The problem at this site was one of mixed chemistry. A binder had to cover greasy and aromatic side chains on a strand-rich face, satisfy lysines, a glutamate and a histidine scattered among them, and fit against a loop where a phenylalanine sits beside two serines. The target was a Peptidase M23 domain-containing protein from an uncultured Candidatus Thioglobus species, and the binder was a nanobody. Nothing here was measured at the bench: structures and effects alike came out of a structure prediction model.

Target sequence: MSGKIVKNFSKNHLGLTFKTQSGQSVRAIRDGKVVYSGDKMKSHGKMIIIKHPLGFYSSYTQNQILKVTDGDEVSKGQIIAVTGKTPFYFEMKKFSSPINPLKYLK

Starting nanobody, the first reference: QVQLQESGGGLVQAGGSLRLSCAASGTTSGILSVGWYRQAPGKERELVAGISIEGTTSYADSVKSRFTISRDNAKNTVYLQMNSLKPEDTAVYYCAAMSIDRLPGDYWGQGTQVTVSS

Structure prediction before any mutation:
Amino acid sequence: MSGKIVKNFSKNHLGLTFKTQSGQSVRAIRDGKVVYSGDKMKSHGKMIIIKHPLGFYSSYTQNQILKVTDGDEVSKGQIIAVTGKTPFYFEMKKFSSPINPLKYLK
Amino acid sequence: QVQLQESGGGLVQAGGSLRLSCAASGTTSGILSVGWYRQAPGKERELVAGISIEGTTSYADSVKSRFTISRDNAKNTVYLQMNSLKPEDTAVYYCAAMSIDRLPGDYWGQGTQVTVSS
């Protein structure tokens, strides 16, 4: 059920919310380096943040299982997490500017 | 707990220069990147220049070759050197930092006014 978006990027929703079932694979959208893998922010659940070239970052939140750790290099399409009961939430930023992820999910 | 303080703004004649400073204090070891942003009245805020912890830089096309972003890690300060200033550079300039301890959010300064007179 990956890829079915139930809430789009907007001024009041700075990412994408997906309709997901528990146990679905979460994959890196591009090559990058993991700069955060953890659960410090309870509201975001288990979260991964990946740094990409040119100041881009991707955030993968509300996961059940994290399969990567800080400092790991990842490839586009690599499984990095597994979804849980909470709908998967995905963000992208260029530096501190939120951006619409749809342009980058192809 | 990062605090960002901008300084160096002011009034300058077209063709002049200013250097903005963004001093970071608090738990600065987790900062991943710092960017300078500007917002003129009635316009959307835009990224002017950014620098990552690894030294990667990015510039808006409108300021390329005129502005230079740099970082002094010992002082936890990021600079924006603004040369050949034009009236259209008039704006409030903000710095923002992406830091591990705030993710997915960011820290923002309060802004500093830059006014370029013709």

Residues were numbered sequentially along each chain, not by an antibody scheme. In the starting model, the nanobody's CDR3 did much of the work. M98 lay on target Y57 and K93, I100 on Y36, L103 on I49, and P104 on H44. D106 paired its negative charge with K93. From CDR2, E54 formed a salt bridge with K51 and S58 rested on F95. CDR1 added L32 against V35 and S33 against F95.

## Trial 1: T56V, P104G, D106N

In CDR2, T56 had only grazed target F95. In CDR3, P104 packed against H44 and its backbone hydrogen-bonded to K93, while D106 held a salt bridge with K93 and a hydrogen bond to S96. The predicted effect of the three mutations together was strongly negative, and the reference stayed put. The model gave no trustworthy placement, so new contacts could not be read. Losing the D106 charge may have hurt, but the trial could not separate it from the rest.

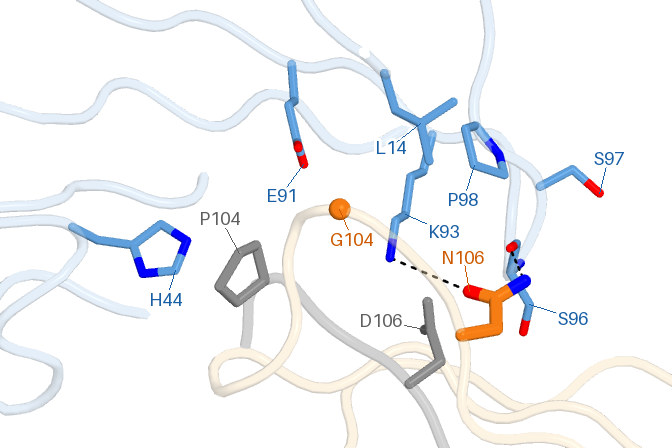
D106N and P104G near target H44, E91, K93 and S96, with old side chains gray, new ones orange and the target's residues blue. In every panel, a dashed line is a polar contact in that particular model; the text goes by what most predictions agree on, which may be fewer bonds.

## Trial 2: T56A, S58R

Both positions were in CDR2 and faced F95: T56 touched it lightly, and S58 packed against it. The double mutant was less likely to bind, by the model, and was not carried forward. Its pose was too uncertain to interpret. Arginine did bring positive charge to a region already holding target lysines, a plausible though unproven cost.

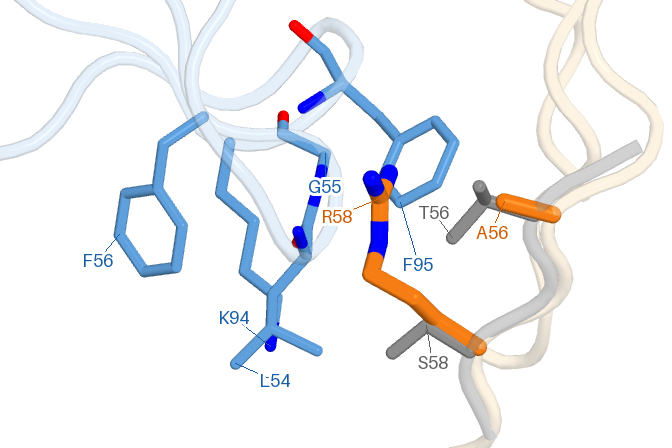
S58R and T56A near target L54, K94 and F95, with the variant laid onto the earlier design's pose.

## Trial 3: D106H

This was a single mutation, so any effect belonged to it. D106 in CDR3 had contacted both K93, through its charge, and S96. Histidine there was inferior by the score, and by a wide margin; D106 remained in the reference. No reliable new contacts emerged. Histidine is bulkier than aspartate, and that extra size may have been part of the trouble.

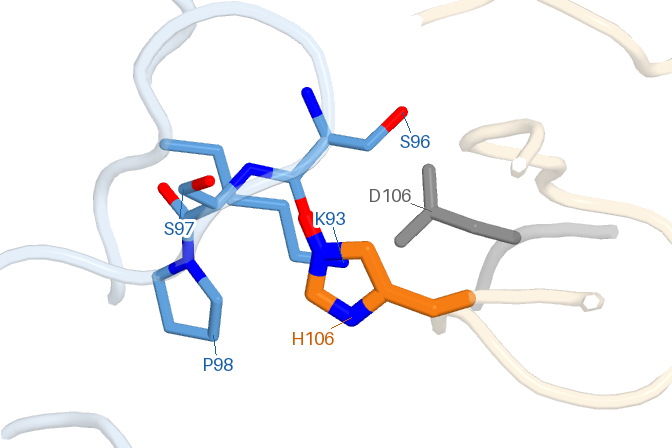
D106H near target K93, S96, S97 and P98.

## Trial 4: S33L, L103I, G105E

S33 in CDR1 had packed on F95, and L103 in CDR3 on I49, while G105 made only slight contact with K93. On paper, a glutamate near a lysine looks attractive. The predicted effect of the set was nonetheless strongly negative, and the reference did not change. With no dependable pose and three mutations at once, the cause stayed open.

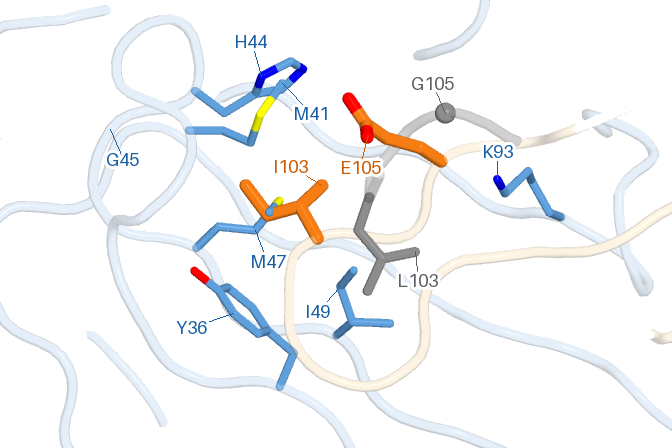
L103I and G105E near target H44, M47, I49 and K93, with the variant laid onto the earlier design's pose.

## Trial 5: S58W, I100Q, P104Q

S58 had rested on F95, I100 on Y36, and P104 on H44, with the P104 backbone also hydrogen-bonded to K93. This triple mutant was far less likely to bind, by the model, so the starting design was still the reference. The new interface could not be resolved. Replacing greasy I100 with polar glutamine probably weakened its match to Y36, but the other two mutations could have mattered as much.

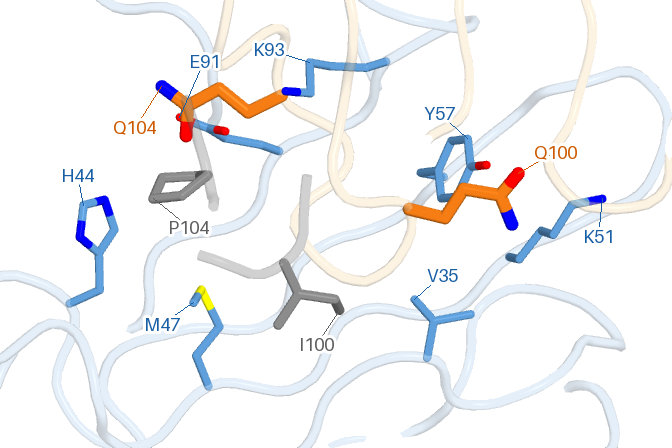
P104Q and I100Q near target V35, H44, Y57 and K93, with the variant laid onto the earlier design's pose.

## Trial 6: L103V, P104G, D106N

Two mutations from the first trial returned, now with L103V and without T56V. L103 had packed on I49, P104 on H44, and D106 had engaged K93 and S96. This time the predicted effect was positive, and the triple mutant became the new reference.

V103 now packed on H44, M47, S59, Y89 and E91, and its backbone hydrogen-bonded to H44. The G104 backbone bonded to E91. The N106 side chain gave up the charge pairing but hydrogen-bonded to the backbone of S96. L32 and S33 also gained contact with Y57. A small greasy valine suited this pocket, it seemed, though credit belonged to the group.

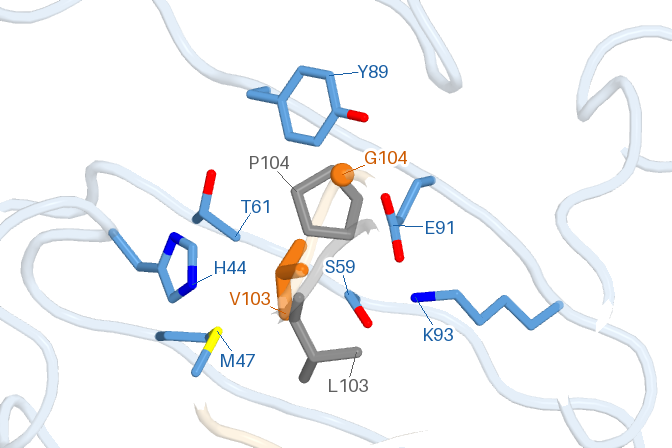
L103V and P104G near target H44, M47, Y89 and E91, with the old binder laid onto the new pose.

## Trial 7: S58L, G104L

S58 still packed on F95, and the newly installed G104 used its backbone to hydrogen-bond to E91. The predicted effect of the two leucines was strongly negative, leaving the reference as it was. No confident arrangement came back. Leucine's bulk may have been unwelcome where glycine had sat, but S58L was a second suspect.

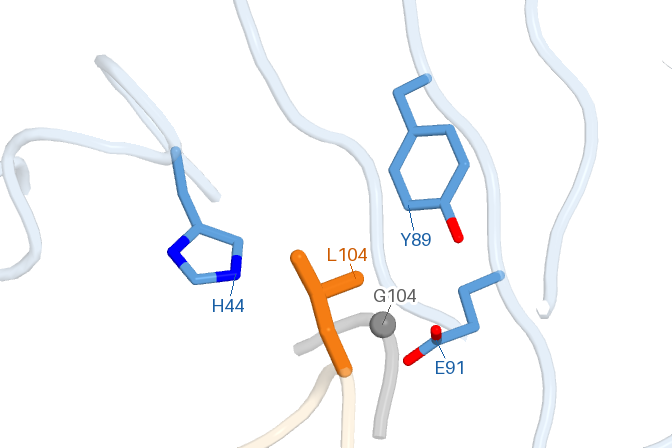
G104L near target H44, Y89 and E91.

## Trial 8: M98F

In the reference, M98 in CDR3 packed on Y57, K93 and S96, and its backbone hydrogen-bonded to S96. Phenylalanine, tested alone, was superior by the score, and M98F was carried forward. F98 kept all of those contacts and added I49. The likely reason was its aromatic ring, which suits a patch formed partly by I49 and Y57.

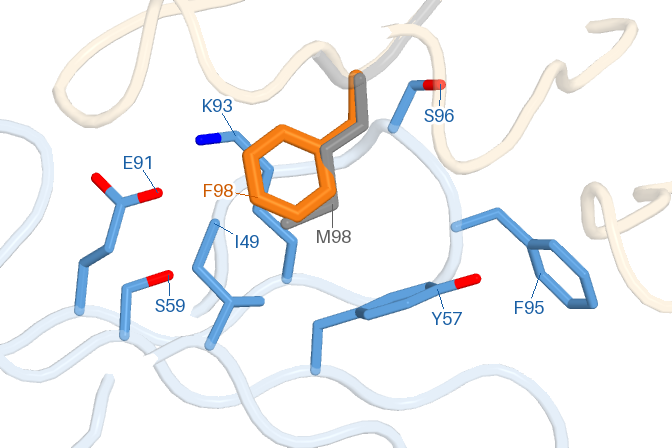
M98F near target I49, Y57, K93 and S96.

## Trial 9: S33K, R102Q

S33 in CDR1 packed on Y57 and F95, and its side chain hydrogen-bonded to the F95 backbone. R102 in CDR3 lightly touched K93. The pair was less likely to bind, by the model, and was dropped. The nanobody also settled in a different pose: K33 formed a salt bridge with target D70 and hydrogen-bonded to the backbone of V35, while Q102 made slight contact with S96. One new salt bridge evidently did not compensate for the change as a whole.

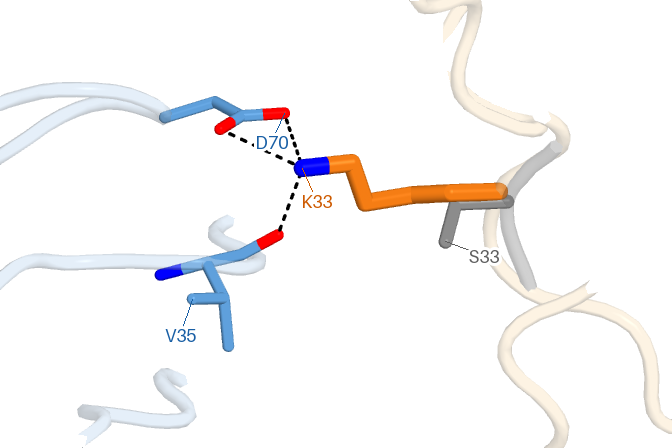
S33K near target V35 and D70, with the old binder laid onto the new pose.

## Trial 10: G35T, G50Y

Both glycines sat at the edge of the contact, G35 in CDR1 beside S96 and G50 in CDR2 beside F95. The result was inferior by the score, heavily so, and both glycines stayed in the reference.

Yet the new side chains did find partners: T35 hydrogen-bonded to S96, and Y50 packed on F95. Meanwhile, S33 lost its contacts with F95, and the A96 backbone lost its hydrogen bond to S96. The added bulk may have displaced these neighbors.

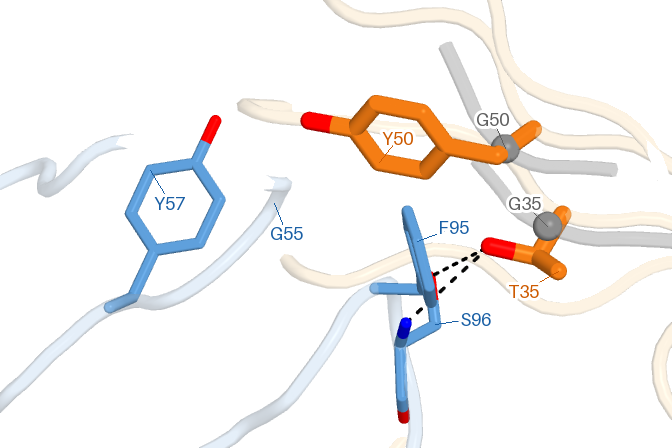
G50Y and G35T near target G55, Y57, F95 and S96.

## Trial 11: I51Y, F98M

I51 in CDR2 had only brushed F95. F98 packed on I49, Y57, K93 and S96, so F98M put the earlier methionine back. The predicted effect was negative and large, and F98 was retained. No firm pose was available. Losing the aromatic ring fit the M98F result, but I51Y could also have contributed.

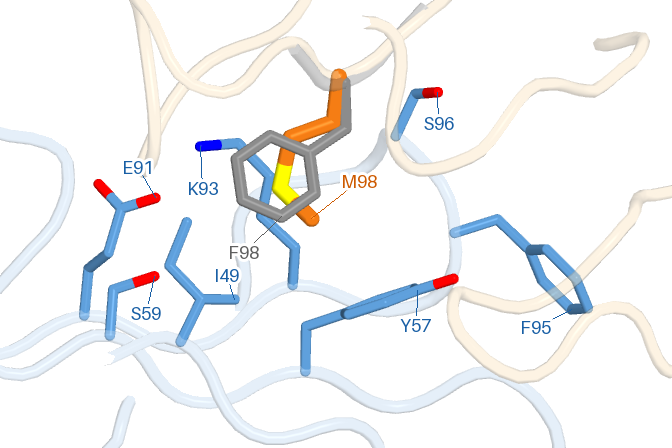
F98M near target I49, Y57, K93 and S96, with the variant laid onto the earlier design's pose.

## Trial 12: S33A, S52T

S33 packed on Y57 and F95 and hydrogen-bonded to the F95 backbone; S52 in CDR2 lightly touched K51, Y57 and F95. The double mutant was more likely to bind, by the model, and became the reference.

A33 kept F95 but gave up Y57 and the hydrogen bond. T52 now packed on both Y57 and F95, plausibly because threonine carries an extra methyl group. Elsewhere, the G35 backbone and the Y37 side chain gained hydrogen bonds to S96, while the F98 backbone lost its own. The two mutations were not separated.

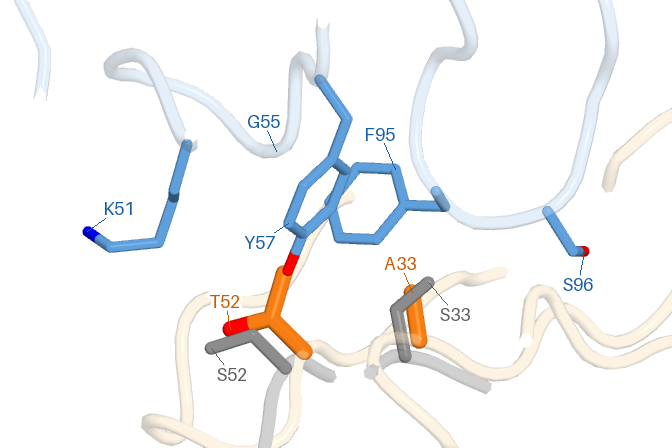
S33A and S52T near target K51, Y57, F95 and S96.

## Trial 13: A97R, D101E

Both lay in CDR3: A97 barely reached S96, and D101 packed on M41. The predicted effect was strongly negative, and the reference held.

E101 only skimmed M41, and R97 gained little at S96. T52 lost Y57, T56 lost L54, and N106 lost its hydrogen bond to the S96 backbone, despite small gains elsewhere. Both new side chains were larger, which may have disturbed the fit.

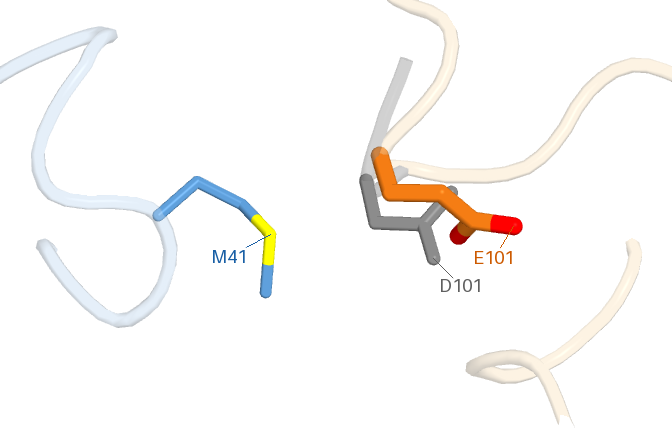
D101E near target M41.

## Trial 14: T56I, N106D

By now T56 packed on L54, and the N106 side chain hydrogen-bonded to the backbone of S96. This pair was far less likely to bind, by the model, and neither mutation was kept. I56 touched only F95, and lightly; D106 made slight contact with K93, S96 and P98. The lost hydrogen bond at 106 probably contributed, though T56I clouded the reading.

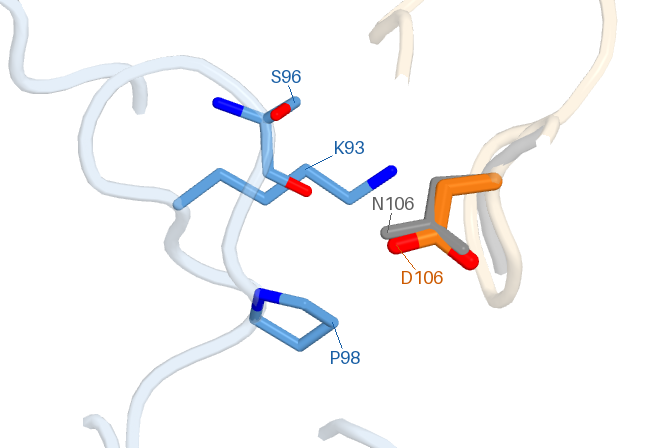
N106D near target K93, S96 and P98.

## Trial 15: R102K, V103L

R102 made faint contact with K93. V103 packed on H44, M47, I49, S59, Y89 and E91, with a backbone hydrogen bond to H44. The predicted effect was essentially neutral, so the reference was left alone. L103 kept the hydrogen bond and most of the packing, losing I49 and Y89. Both swaps preserved character, positive for positive and greasy for greasy, which likely explained the small consequence.

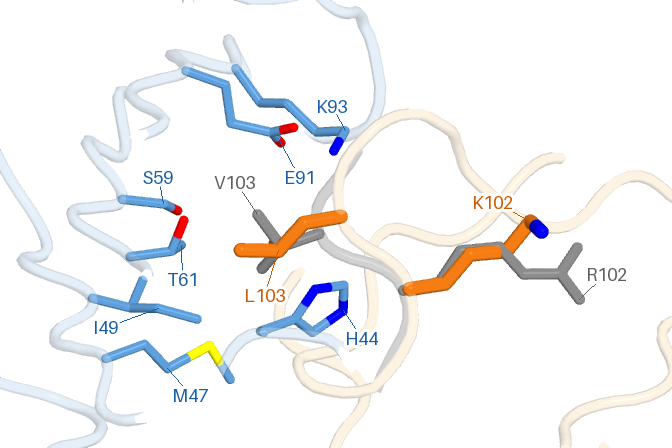
V103L and R102K near target H44, M47, I49 and K93.

## Trial 16: R102Y, V103L, G104T

V103L appeared again, now beside R102Y and G104T. R102 had grazed K93, V103 filled its pocket, and the G104 backbone bonded to E91. The triple mutant was markedly inferior by the score, and was set aside.

T104 packed on Y89 but no longer bonded to E91. The L103 backbone bonded to K93 instead of H44, and I100 lost M41. Since V103L had been nearly neutral with R102K, suspicion shifted toward R102Y, G104T or the combination.

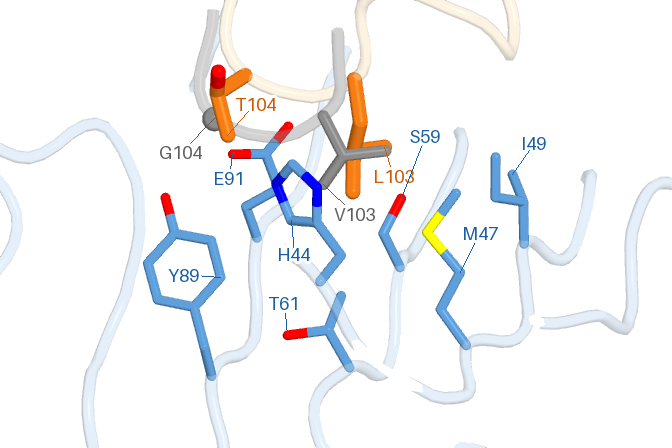
V103L and G104T near target H44, M47, Y89 and E91.

## Trial 17: S58R

S58 packed on F95, and here arginine was tried there alone. It was less likely to bind, by the model, and S58 stayed. R58 still packed on F95, and A33 even gained Y57. But the arginine sat close to K94, and two positive charges repel, the likeliest reason for the loss.

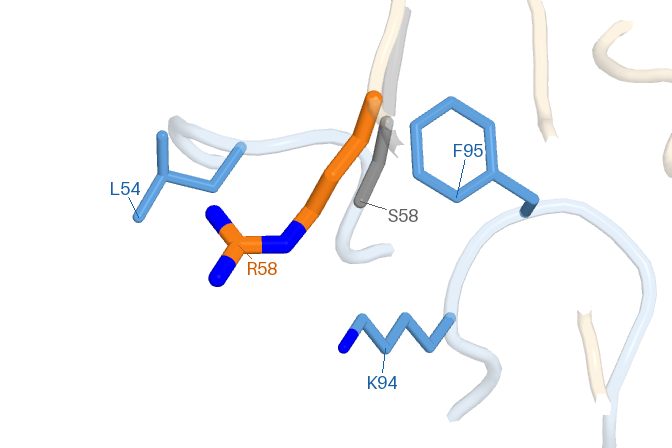
S58R near target L54, K94 and F95.

## The best design and what the site wants

The overall best was the reference from the S33A and S52T trial. It differed from the start by S33A, S52T, M98F, L103V, P104G and D106N, and was superior by a wide margin in the predictions: QVQLQESGGGLVQAGGSLRLSCAASGTTSGILAVGWYRQAPGKERELVAGITIEGTTSYADSVKSRFTISRDNAKNTVYLQMNSLKPEDTAVYYCAAFSIDRVGGNYWGQGTQVTVSS

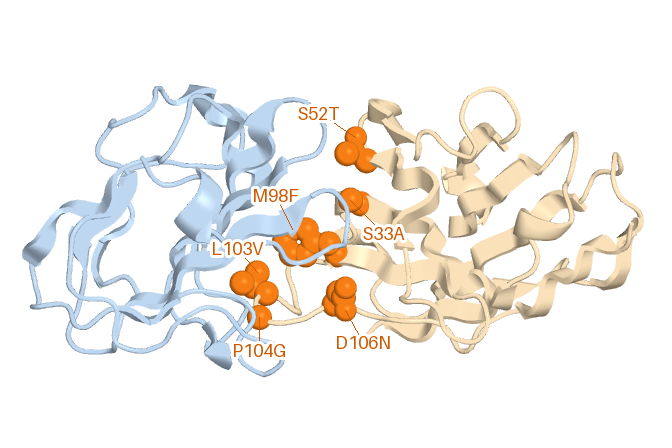
The whole final complex, target pale blue and binder pale orange, with the side chains that differ from the start as orange spheres.

The predictions favored a CDR3 that carried the interface. Position 98 wanted an aromatic side chain against I49 and Y57, the clearest gain because M98F was tested alone. Position 103 wanted a greasy one in the pocket around H44 and M47; valine and leucine looked similar. Position 100 probably wants to stay greasy, facing Y36, M41 and I49.

Glycine was favored at 104, where its backbone met E91, though it arrived in company and its leucine and threonine replacements were never tested alone. Asparagine at 106 fit beside S96 in the best design, but it too came with partners. Histidine at 106 failed alone, in the starting background.

Around F95, small side chains did well: alanine at 33, threonine at 52, serine at 58. Only S58R was isolated there, and it argued against adding positive charge near K94. Bulk at glycines 35 and 50 is best treated with caution, as are changes to T56 and D101, since every set containing them scored poorly.

The broader lesson was that a new contact did not guarantee a better prediction. What counted was whether the rest of the interface held.